Substitutions in a minibinder against a Pseudomonas tail fiber assembly protein

A tryptophan, with its broad, flat ring, is the landmark of one face of a tail fiber assembly protein from Pseudomonas. That protein, possibly represented here by just one domain, was the target for a helical minibinder of 68 residues.

Target sequence: MYFSVQTGGFYDPDMHGPFEPGNPACGIPSDAVEISREQWAELLAGNAAGQIITVKKGLPVLADPPPPTSDELMDQERRWRDGRLTQTDSVVTRHRDEQEDGAATTLTADQYSQLQAYRRALRAWPESGEFPLSQHRPPAPEWLSGLLA

Starting binder sequence: IEELLRPIVALYEMAEAAPEEVDPDEVERVRERAKAEAETPRNRQQVENMYNAVKLNLLEGERAAAAQ

Here is the predicted structure of the unmutated complex.
């Protein structure tokens, strides 16, 4: 197993071909250094658990990620809010189509009112005093998850 | 980073346990989605590192099947 500081990538000769530094056709960067499969497995496990892989003395090591900036938190919360509005758009459209057709609606009038209140809270989320704290996101109606699944 | 990697880690674990059940097209779709959601070059490389681990598990599964 090989690690390249230049790319930040891991390379296995079984997958990327033999390590041949100086060969332009080589699939492994010429700066790559050999690491054990045990080191590689530890680095992947830490990466999956939310740590980052950084370089110390030319070798890959795990480190905790830096905390997100205020701008990054705001962007994440806007993307989450937009996603929830998009996800619930079809539920609103279905209810309106059912009403227009005179058919029995999937949502009760009370449930539809709760959904609209939730969507108003979502639209107002960036202006909330709790924004961008994700633990204070507008709560969804309890029944909504069953309809979106 | 953990949320970003979660879908590709699930495929990695499935490829380790039951590589024949992994759809290669699904692996490619999950990889591309994770790369698009990655906000930094470092996060994109972490996605690529996990994707390569999935491919290695699939390759090892193919070799084990051929050896029988």
């Amino acid at each position: 197993m090989y690690f390249s500081v230049q790319t930040g990538g891991f390379y296995d000769p079984d997958m990327h071909g033999p390590f041949e530094p100086g060969n332009p056709a080589c699939g492994i960067p010429s700066d790559a250094v050999e690491i054990s499969r045990e080191q590689w497995a530890e680095l992947l496990a830490g990466n999956a658990a939310g740590q980052i892989i950084t370089v110390k003395k030319g070798l890959p090591v795990l480190a905790d990620p830096p905390p997100p900036t205020s701008d990054e938190l705001m962007d994440q919360e806007r993307r989450w809010r937009d996603g929830r509005l998009t996800q619930t758009d079809s539920v609103v459209t279905r209810h309106r189509d059912e009403q227009e057709d005179g058919a029995a609606t999937t949502l009760t009038a009370d449930q539809y009112s709760q959904l609209q209140a939730y969507r108003r809270a979502l639209r107002a989320w960036p202006e909330s005093g709790e924004f961008p704290l994700s633990q204070h996101r507008p709560p969804a109606p309890e029944w909504l998850s069953g309809l979106l699944a | 980073i953990e949320e970003l990697l979660r879908p590709i880690v699930a495929l990695y674990e499935m490829a380790e346990a039951a590589p024949e059940e992994v759809d290669p097209d699904e692996v490619e779709r999950v990889r591309e989605r994770a790369k698009a959601e990655a906000e930094t070059p470092r996060n994109r490389q972490q996605v690529e590192n996990m994707y390569n681990a999935v491919k290695l598990n699939l390759l090892e599964g193919e070799r084990a099947a051929a050896a029988q």

All structures and binding changes described here were computed, and none was measured. Each variant was compared with the parent sequence, meaning the best design up to that point, and substitutions always refer to the binder. The starting design could not be placed on the target with confidence, so its residues had no dependable contacts.

V9M + E60R lengthened a hydrophobic side chain in the binder's first helix and reversed a charge in its third. Predicted binding was unchanged. The variant also lacked a reliable placement, and the starting design remained the parent sequence.

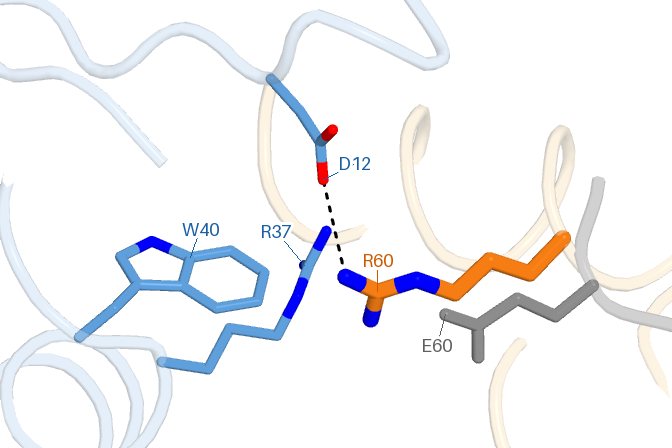
E60R near target Asp12, Arg37 and Trp40, with the old side chain in gray, the new one in orange and target residues in blue. Here and below, any dashes link polar atoms that lie close in one sampled model; only those that persist from model to model count as bonds in the text.

Q46R + A53L added a positive charge and a larger hydrophobic group to the third helix. This variant ranked lower and was dropped. With neither design firmly docked, no contact could account for the loss, and either substitution might have caused it.

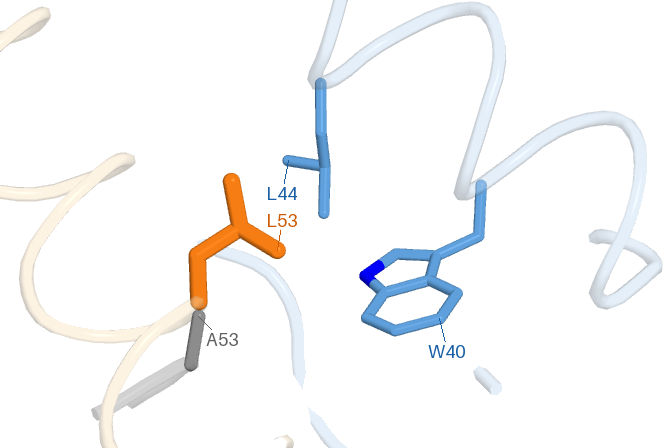
A53L beside target Trp40 and Leu44.

A53F, on its own, exchanged the methyl group of binder Ala53 for an aromatic side chain. Predicted affinity decreased. The placement stayed uncertain, but a second loss involving this position suggested that it tolerated bulk poorly.

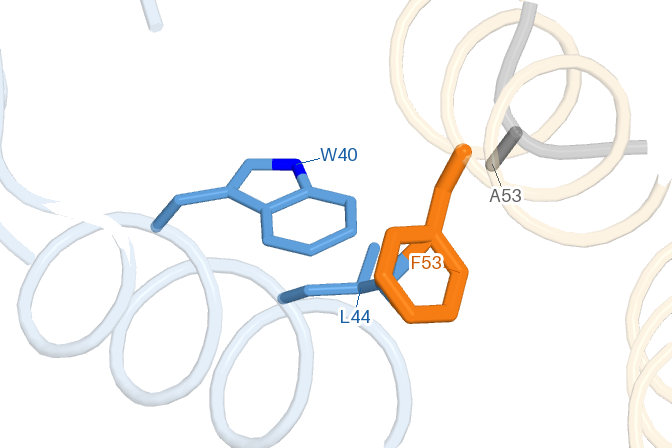
A53F with target Trp40 and Leu44.

E20D shortened an acidic side chain in a binder loop by one carbon while keeping its charge. Predicted binding stayed level, and the variant, still without a settled position, was set aside.

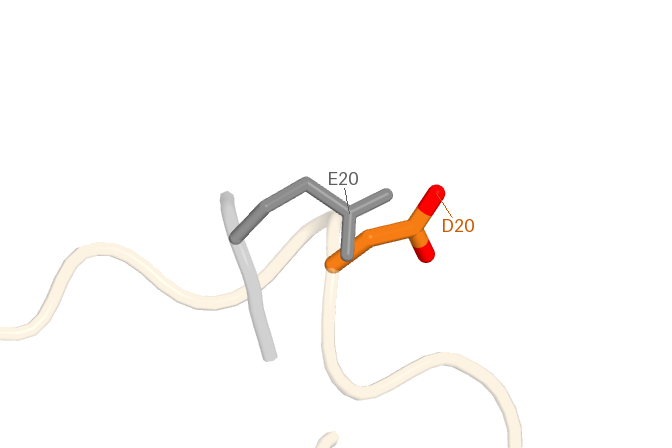
E20D, with no target residue close enough to be drawn.

R63K traded a guanidinium group for an amine in the third helix, preserving the positive charge. It was expected neither to help nor to hurt, and neither side chain had an identifiable partner.

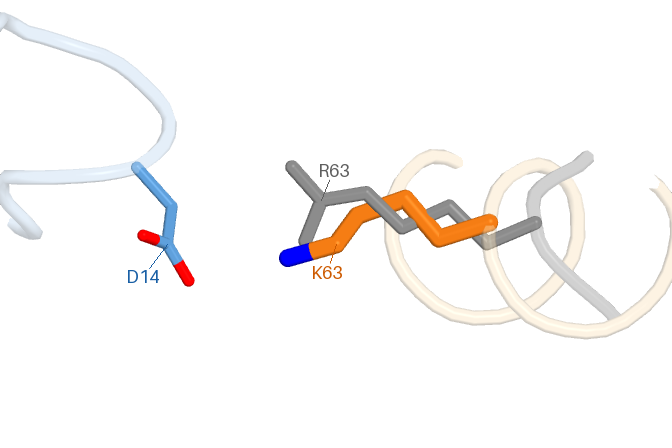
R63K near target Asp14.

L5W + Q46H put aromatic rings into the first and third helices. The ranking hardly moved. Such rings can bury considerable surface, but these did not give the binder a definite place on the target.

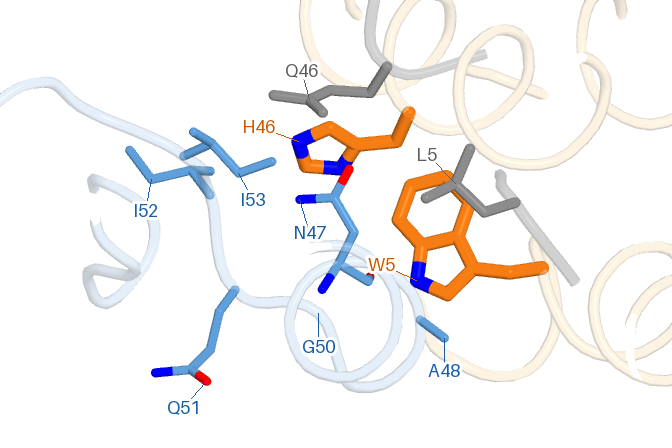
L5W + Q46H with target Asn47, Ala48, Gly50 and Ile52.

E37Q + E60L removed negative charges from the second and third helices, substituting an amide and a hydrocarbon. Predicted affinity held steady, and the docking remained unresolved.

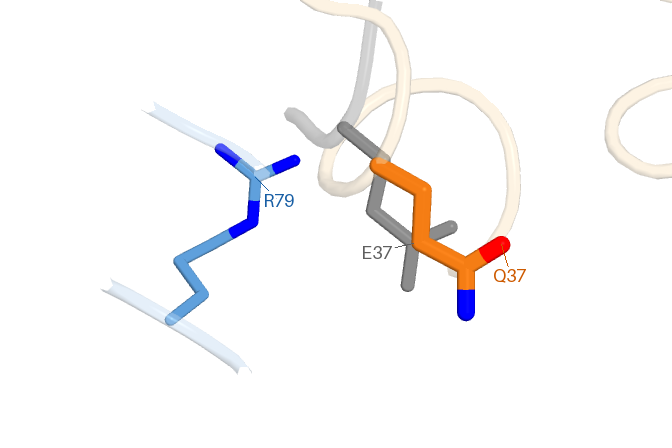
E37Q near target Arg79.

A53P + L56P placed two prolines about a turn apart in the third helix. The modelled interface deteriorated. There were no trustworthy contacts to compare, but proline lacks the backbone amide hydrogen that a helix uses for hydrogen bonding, so distortion of the helix was a plausible cause.

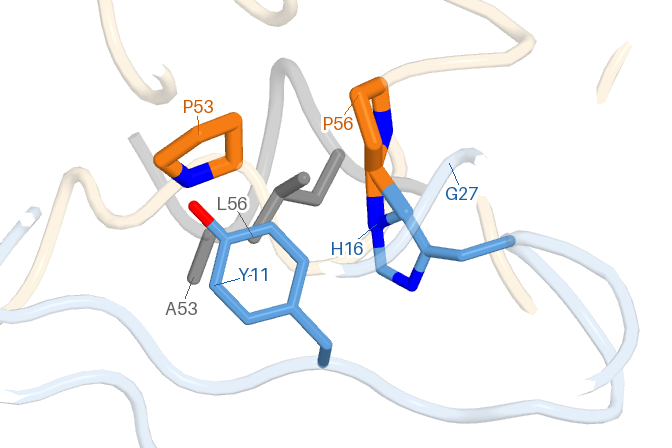
A53P + L56P with target Tyr11, His16 and Gly27, the old binder overlaid on the new pose.

Q45E + Q46P replaced neighboring glutamines early in the third helix with an acid and a proline. Predicted binding was essentially unchanged, with the placement still uncertain. Proline is often easier to accommodate near the start of a helix, although there may simply have been little interface to lose.

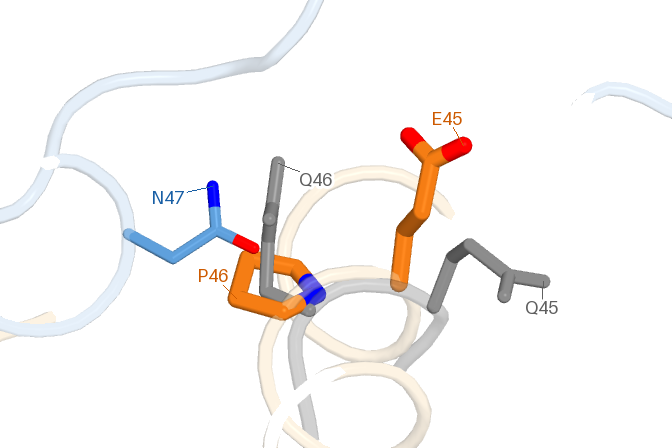
Q45E + Q46P near target Asn47, the old binder overlaid on the new pose.

P24R exchanged a rigid proline in the second helix for a long, positively charged side chain. The variant ranked alongside the parent sequence and likewise found no convincing position.

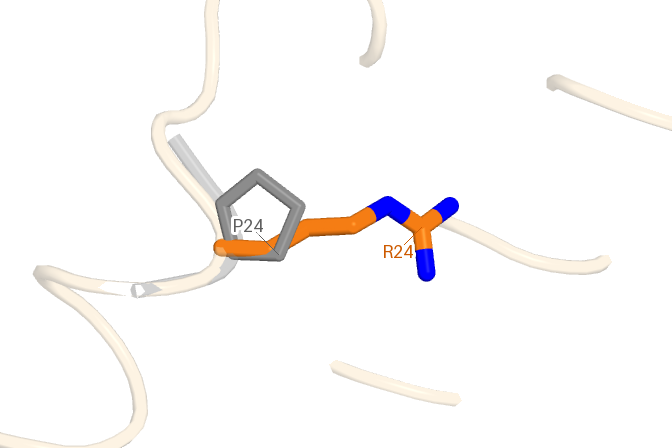
P24R, the old binder overlaid on the new pose, with no target residue near enough to show.

Q45Y replaced the flexible amide of binder Gln45 with a phenol ring. It was expected to hurt binding, for reasons the uncertain models could not reveal. The starting design was still the parent sequence.

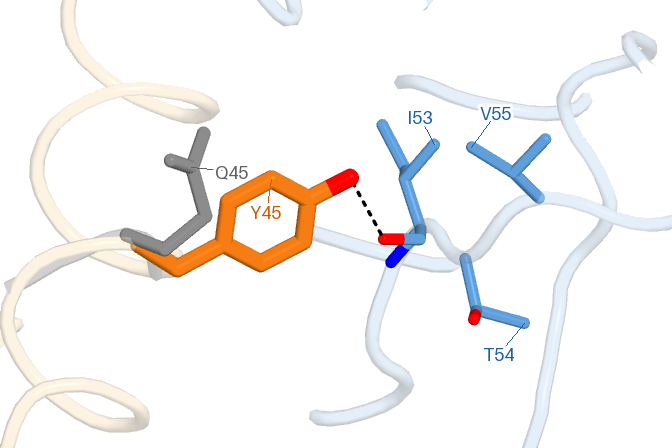
Q45Y with target Ile53, Thr54 and Val55, the old binder overlaid on the new pose.

E2Q neutralized binder Glu2, in the first helix, with almost no change in shape. Predicted binding was improved, and this variant became the parent sequence. The binder now had a definable position, with Gln2 resting against Gly50 in a target loop. Glycine exposes the backbone, and a neutral amide may have lain against it more comfortably than a carboxylate.

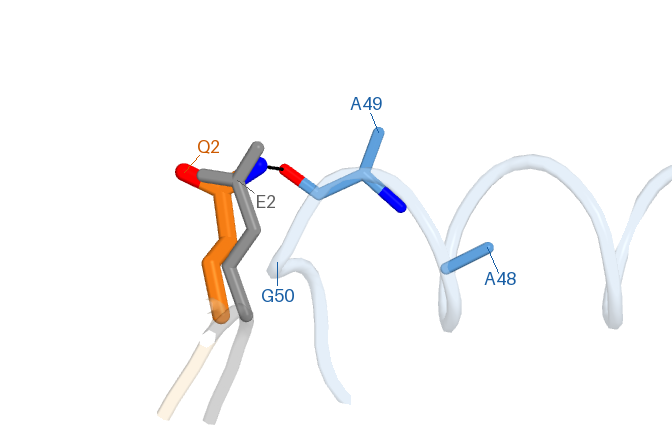
E2Q beside target Ala48, Ala49 and Gly50.

L4F + E20D enlarged a hydrophobic residue in the first helix and shortened the loop acid again. Neither Leu4 nor Glu20 of the binder had consistently touched the target. Predicted affinity increased greatly, and both substitutions were carried forward.

The new residues also made no lasting target contact, and the changes appeared elsewhere. Binder Tyr12 packed against target Ala45, binder Gln45 formed a hydrogen bond to target Tyr11, and binder Met50 met target Asn47, while binder Gln2 left target Gly50. The effect was presumably indirect, perhaps through the way the binder's helices sat together. E20D had been neutral in the starting design, but L4F was never tested alone, so the gain belonged to the pair.

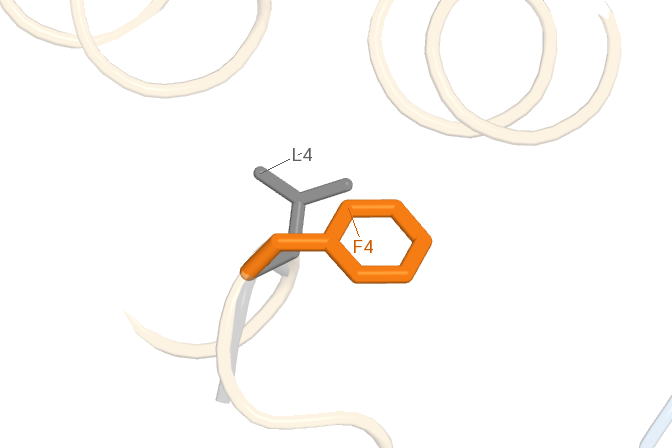
L4F, the old binder overlaid on the new pose, with no target residue within drawing distance.

Q45P + A53V altered two contact positions in the third helix. Binder Gln45 had lain against target Gly9 and hydrogen bonded to target Tyr11, while binder Ala53 had nestled against target Trp40 and Leu44. Predicted binding was sharply reduced, and the variant could no longer be docked reliably. Proline could not supply the glutamine's side-chain hydrogen bond, and branched valine may have crowded the tryptophan, but their effects could not be separated.

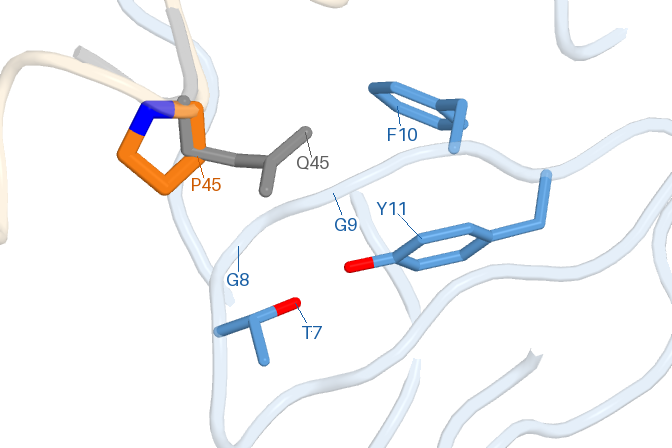
Q45P with the target segment from Thr7 to Tyr11, the variant overlaid on the earlier design's pose.

A53L, now made alone, changed the same alanine that sat against target Trp40 and Leu44. The modelled interface deteriorated severely, and the defined placement was lost. Leucine might seem a natural partner for these hydrophobic residues, but the helix probably lay too close to leave room for it. That reading agreed with the losses in every variant carrying leucine, phenylalanine, valine or proline here. Ala53 was retained.

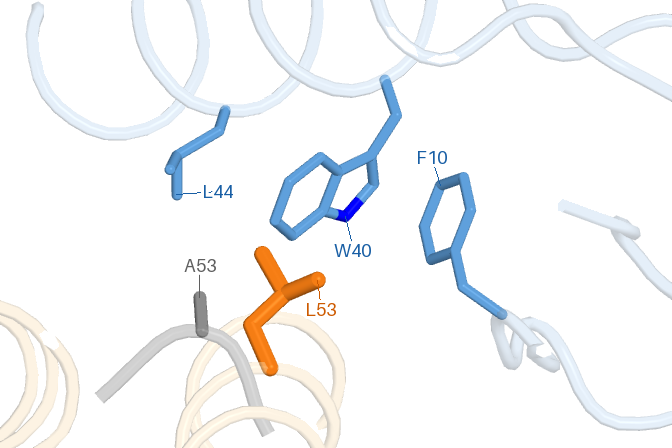
A53L among target Phe10, Trp40 and Leu44.

V9F + L56Q changed binder Val9, which touched target Ala48 from the first helix, and binder Leu56, which lay against target Trp40 from the third. The variant ranked much lower and was discarded. Phe9 still reached Ala48, but Gln56 contacted target Met15 in place of the tryptophan.

Binder Tyr12 lost target Ala45 and Ala48, and binder Gln45 lost its hydrogen bond to target Tyr11. Meanwhile binder Ile1 met target Ala48, and binder Gln2 hydrogen bonded to the backbone of target Asn47 and Ala48. The larger ring may have displaced the first helix, or the polar amide may have been a poor cover for Trp40, or both.

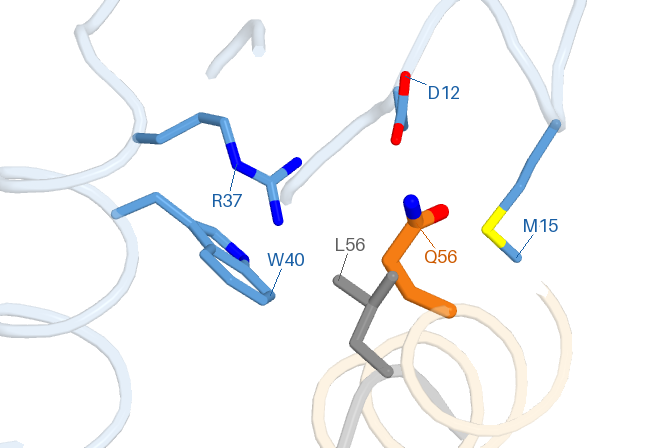
L56Q with target Asp12, Met15, Arg37 and Trp40.

I1S + N43Q made the binder's first residue small and polar and lengthened an amide in the third helix. Ile1 had only grazed target Ala48 and Gly50, and Asn43 had no regular partner on the target. Predicted affinity increased, making this the new parent sequence. Ser1 just brushed target Gln76, and Gln43 remained without a persistent contact.

Binder Leu5 gained target Gly50, binder Tyr12 gained target Leu44, and binder Gln45 gained target Gly8. These apparently outweighed the loss of the hydrogen bond to target Tyr11 and of the contact between binder Ala53 and target Leu44. A smaller terminal residue may have let the first helix settle better, though neither substitution was tested separately.

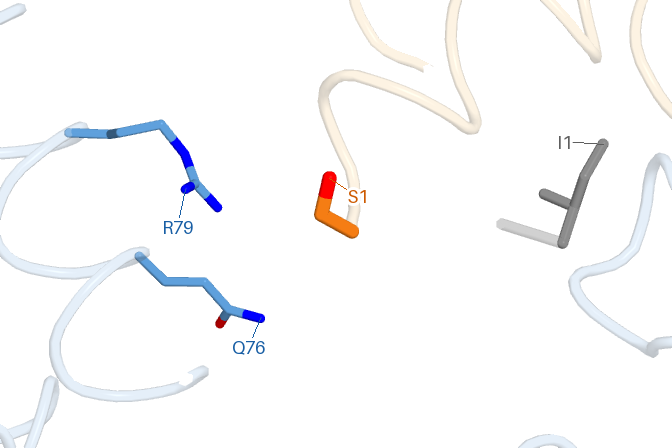
I1S near target Gln76 and Arg79, the old binder overlaid on the new pose.

S1W put the largest side chain in place of the serine that had skimmed target Gln76. Predicted binding was strongly reduced, so Ser1 stayed. Trp1 packed against target Ala45 and Ala48, while binder Gln2 touched target Gly50 and hydrogen bonded to the backbone of target Asn47 and Ala48.

In exchange, binder Leu5, Val9 and Tyr12 lost target Gly50, Ala48 and Leu44, respectively. The tryptophan seemed to draw the tip of the helix onto a patch that the following turns had covered better. As with V9F + L56Q, new hydrogen bonds at the tip did not make up for lost packing.

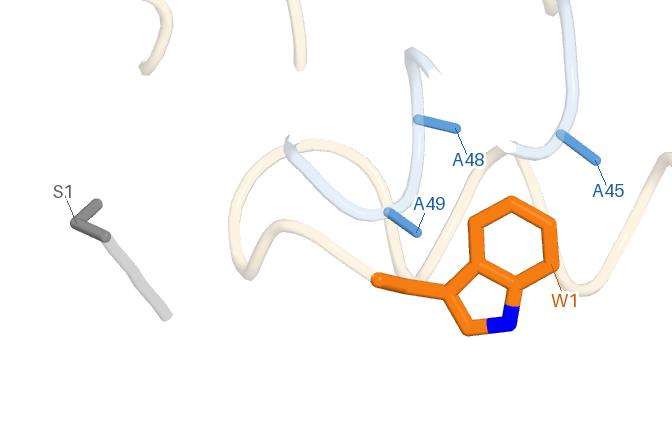
S1W with target Ala45, Ala48 and Ala49, the old binder overlaid on the new pose.

I8M replaced a branched side chain in the first helix with a flexible, unbranched one. Binder Ile8 had made only glancing contact with target Asn47 and Ala48. Predicted binding was about the same, and the parent sequence was kept. Met8 had no sustained target contact, suggesting that this position contributed little directly.

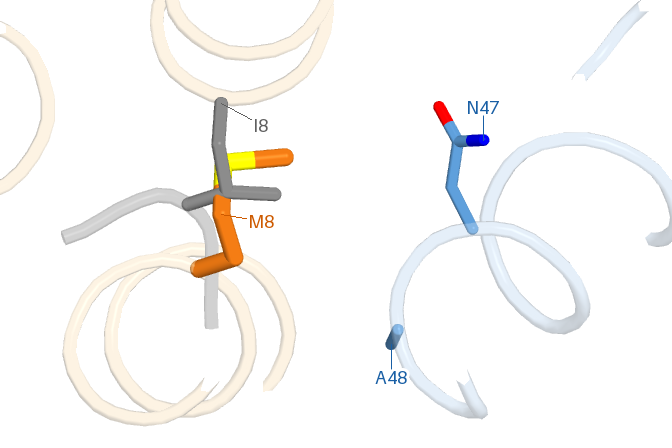
I8M near target Asn47 and Ala48.

The best design overall was I1S + E2Q + L4F + E20D + N43Q. It ranked far above the starting design and had a confidently predicted interface.

Final binder sequence: SQEFLRPIVALYEMAEAAPDEVDPDEVERVRERAKAEAETPRQRQQVENMYNAVKLNLLEGERAAAAQ

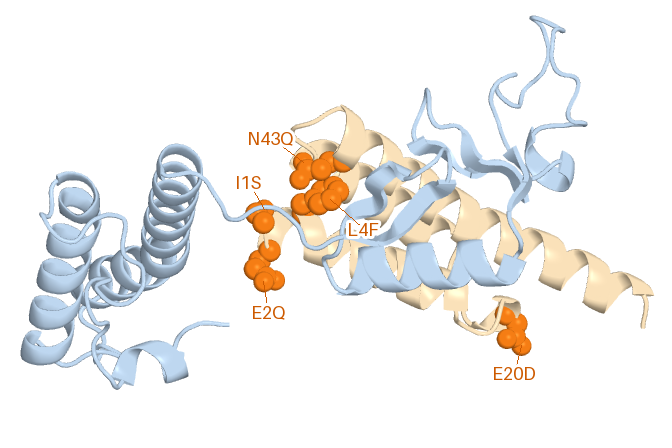
The final complex, with the target in pale blue, the binder in pale orange and the side chains that differ from the start as orange spheres.

None of the substituted residues was among the main contacts of the final model, so they probably helped by positioning side chains that were already present. On the first helix, the predictions favor hydrophobic packing from binder Leu5 on target Gly50, binder Val9 on target Ala48, and binder Tyr12 across target Leu44, Ala45 and Ala48. Binder Met50 joins them from the third helix, covering target Leu44, Asn47 and Ala48. Facing target Trp40, the predictions favor a small alanine at binder position 53 and, less certainly, a hydrophobic leucine at 56, which also touches target Asp12 and Met15.

The modelled interface uses amides along the target strand, with binder Gln45 against target Thr7 to Gly9 and binder Asn49 hydrogen bonding to the backbone of target Gly8 and Phe10. Further packing comes from binder Arg42 on target Ile52, Gln46 on target Asn47, Asn52 and Lys55 on target Met15, and Leu59 on target Asp14. Salt bridges join binder Glu39, Glu60 and Arg63 to target Arg79, Arg37 and Asp14, respectively. These suggest matching charges, although none was varied once the binder had a defined position.

The predictions disfavor anything larger than alanine at binder position 53, tryptophan at position 1, prolines in the middle of the third helix, and phenylalanine at 9 combined with glutamine at 56. Above all, they favor keeping both helices closely seated on the target over adding a bulky side chain that gains a local contact and displaces its neighbors.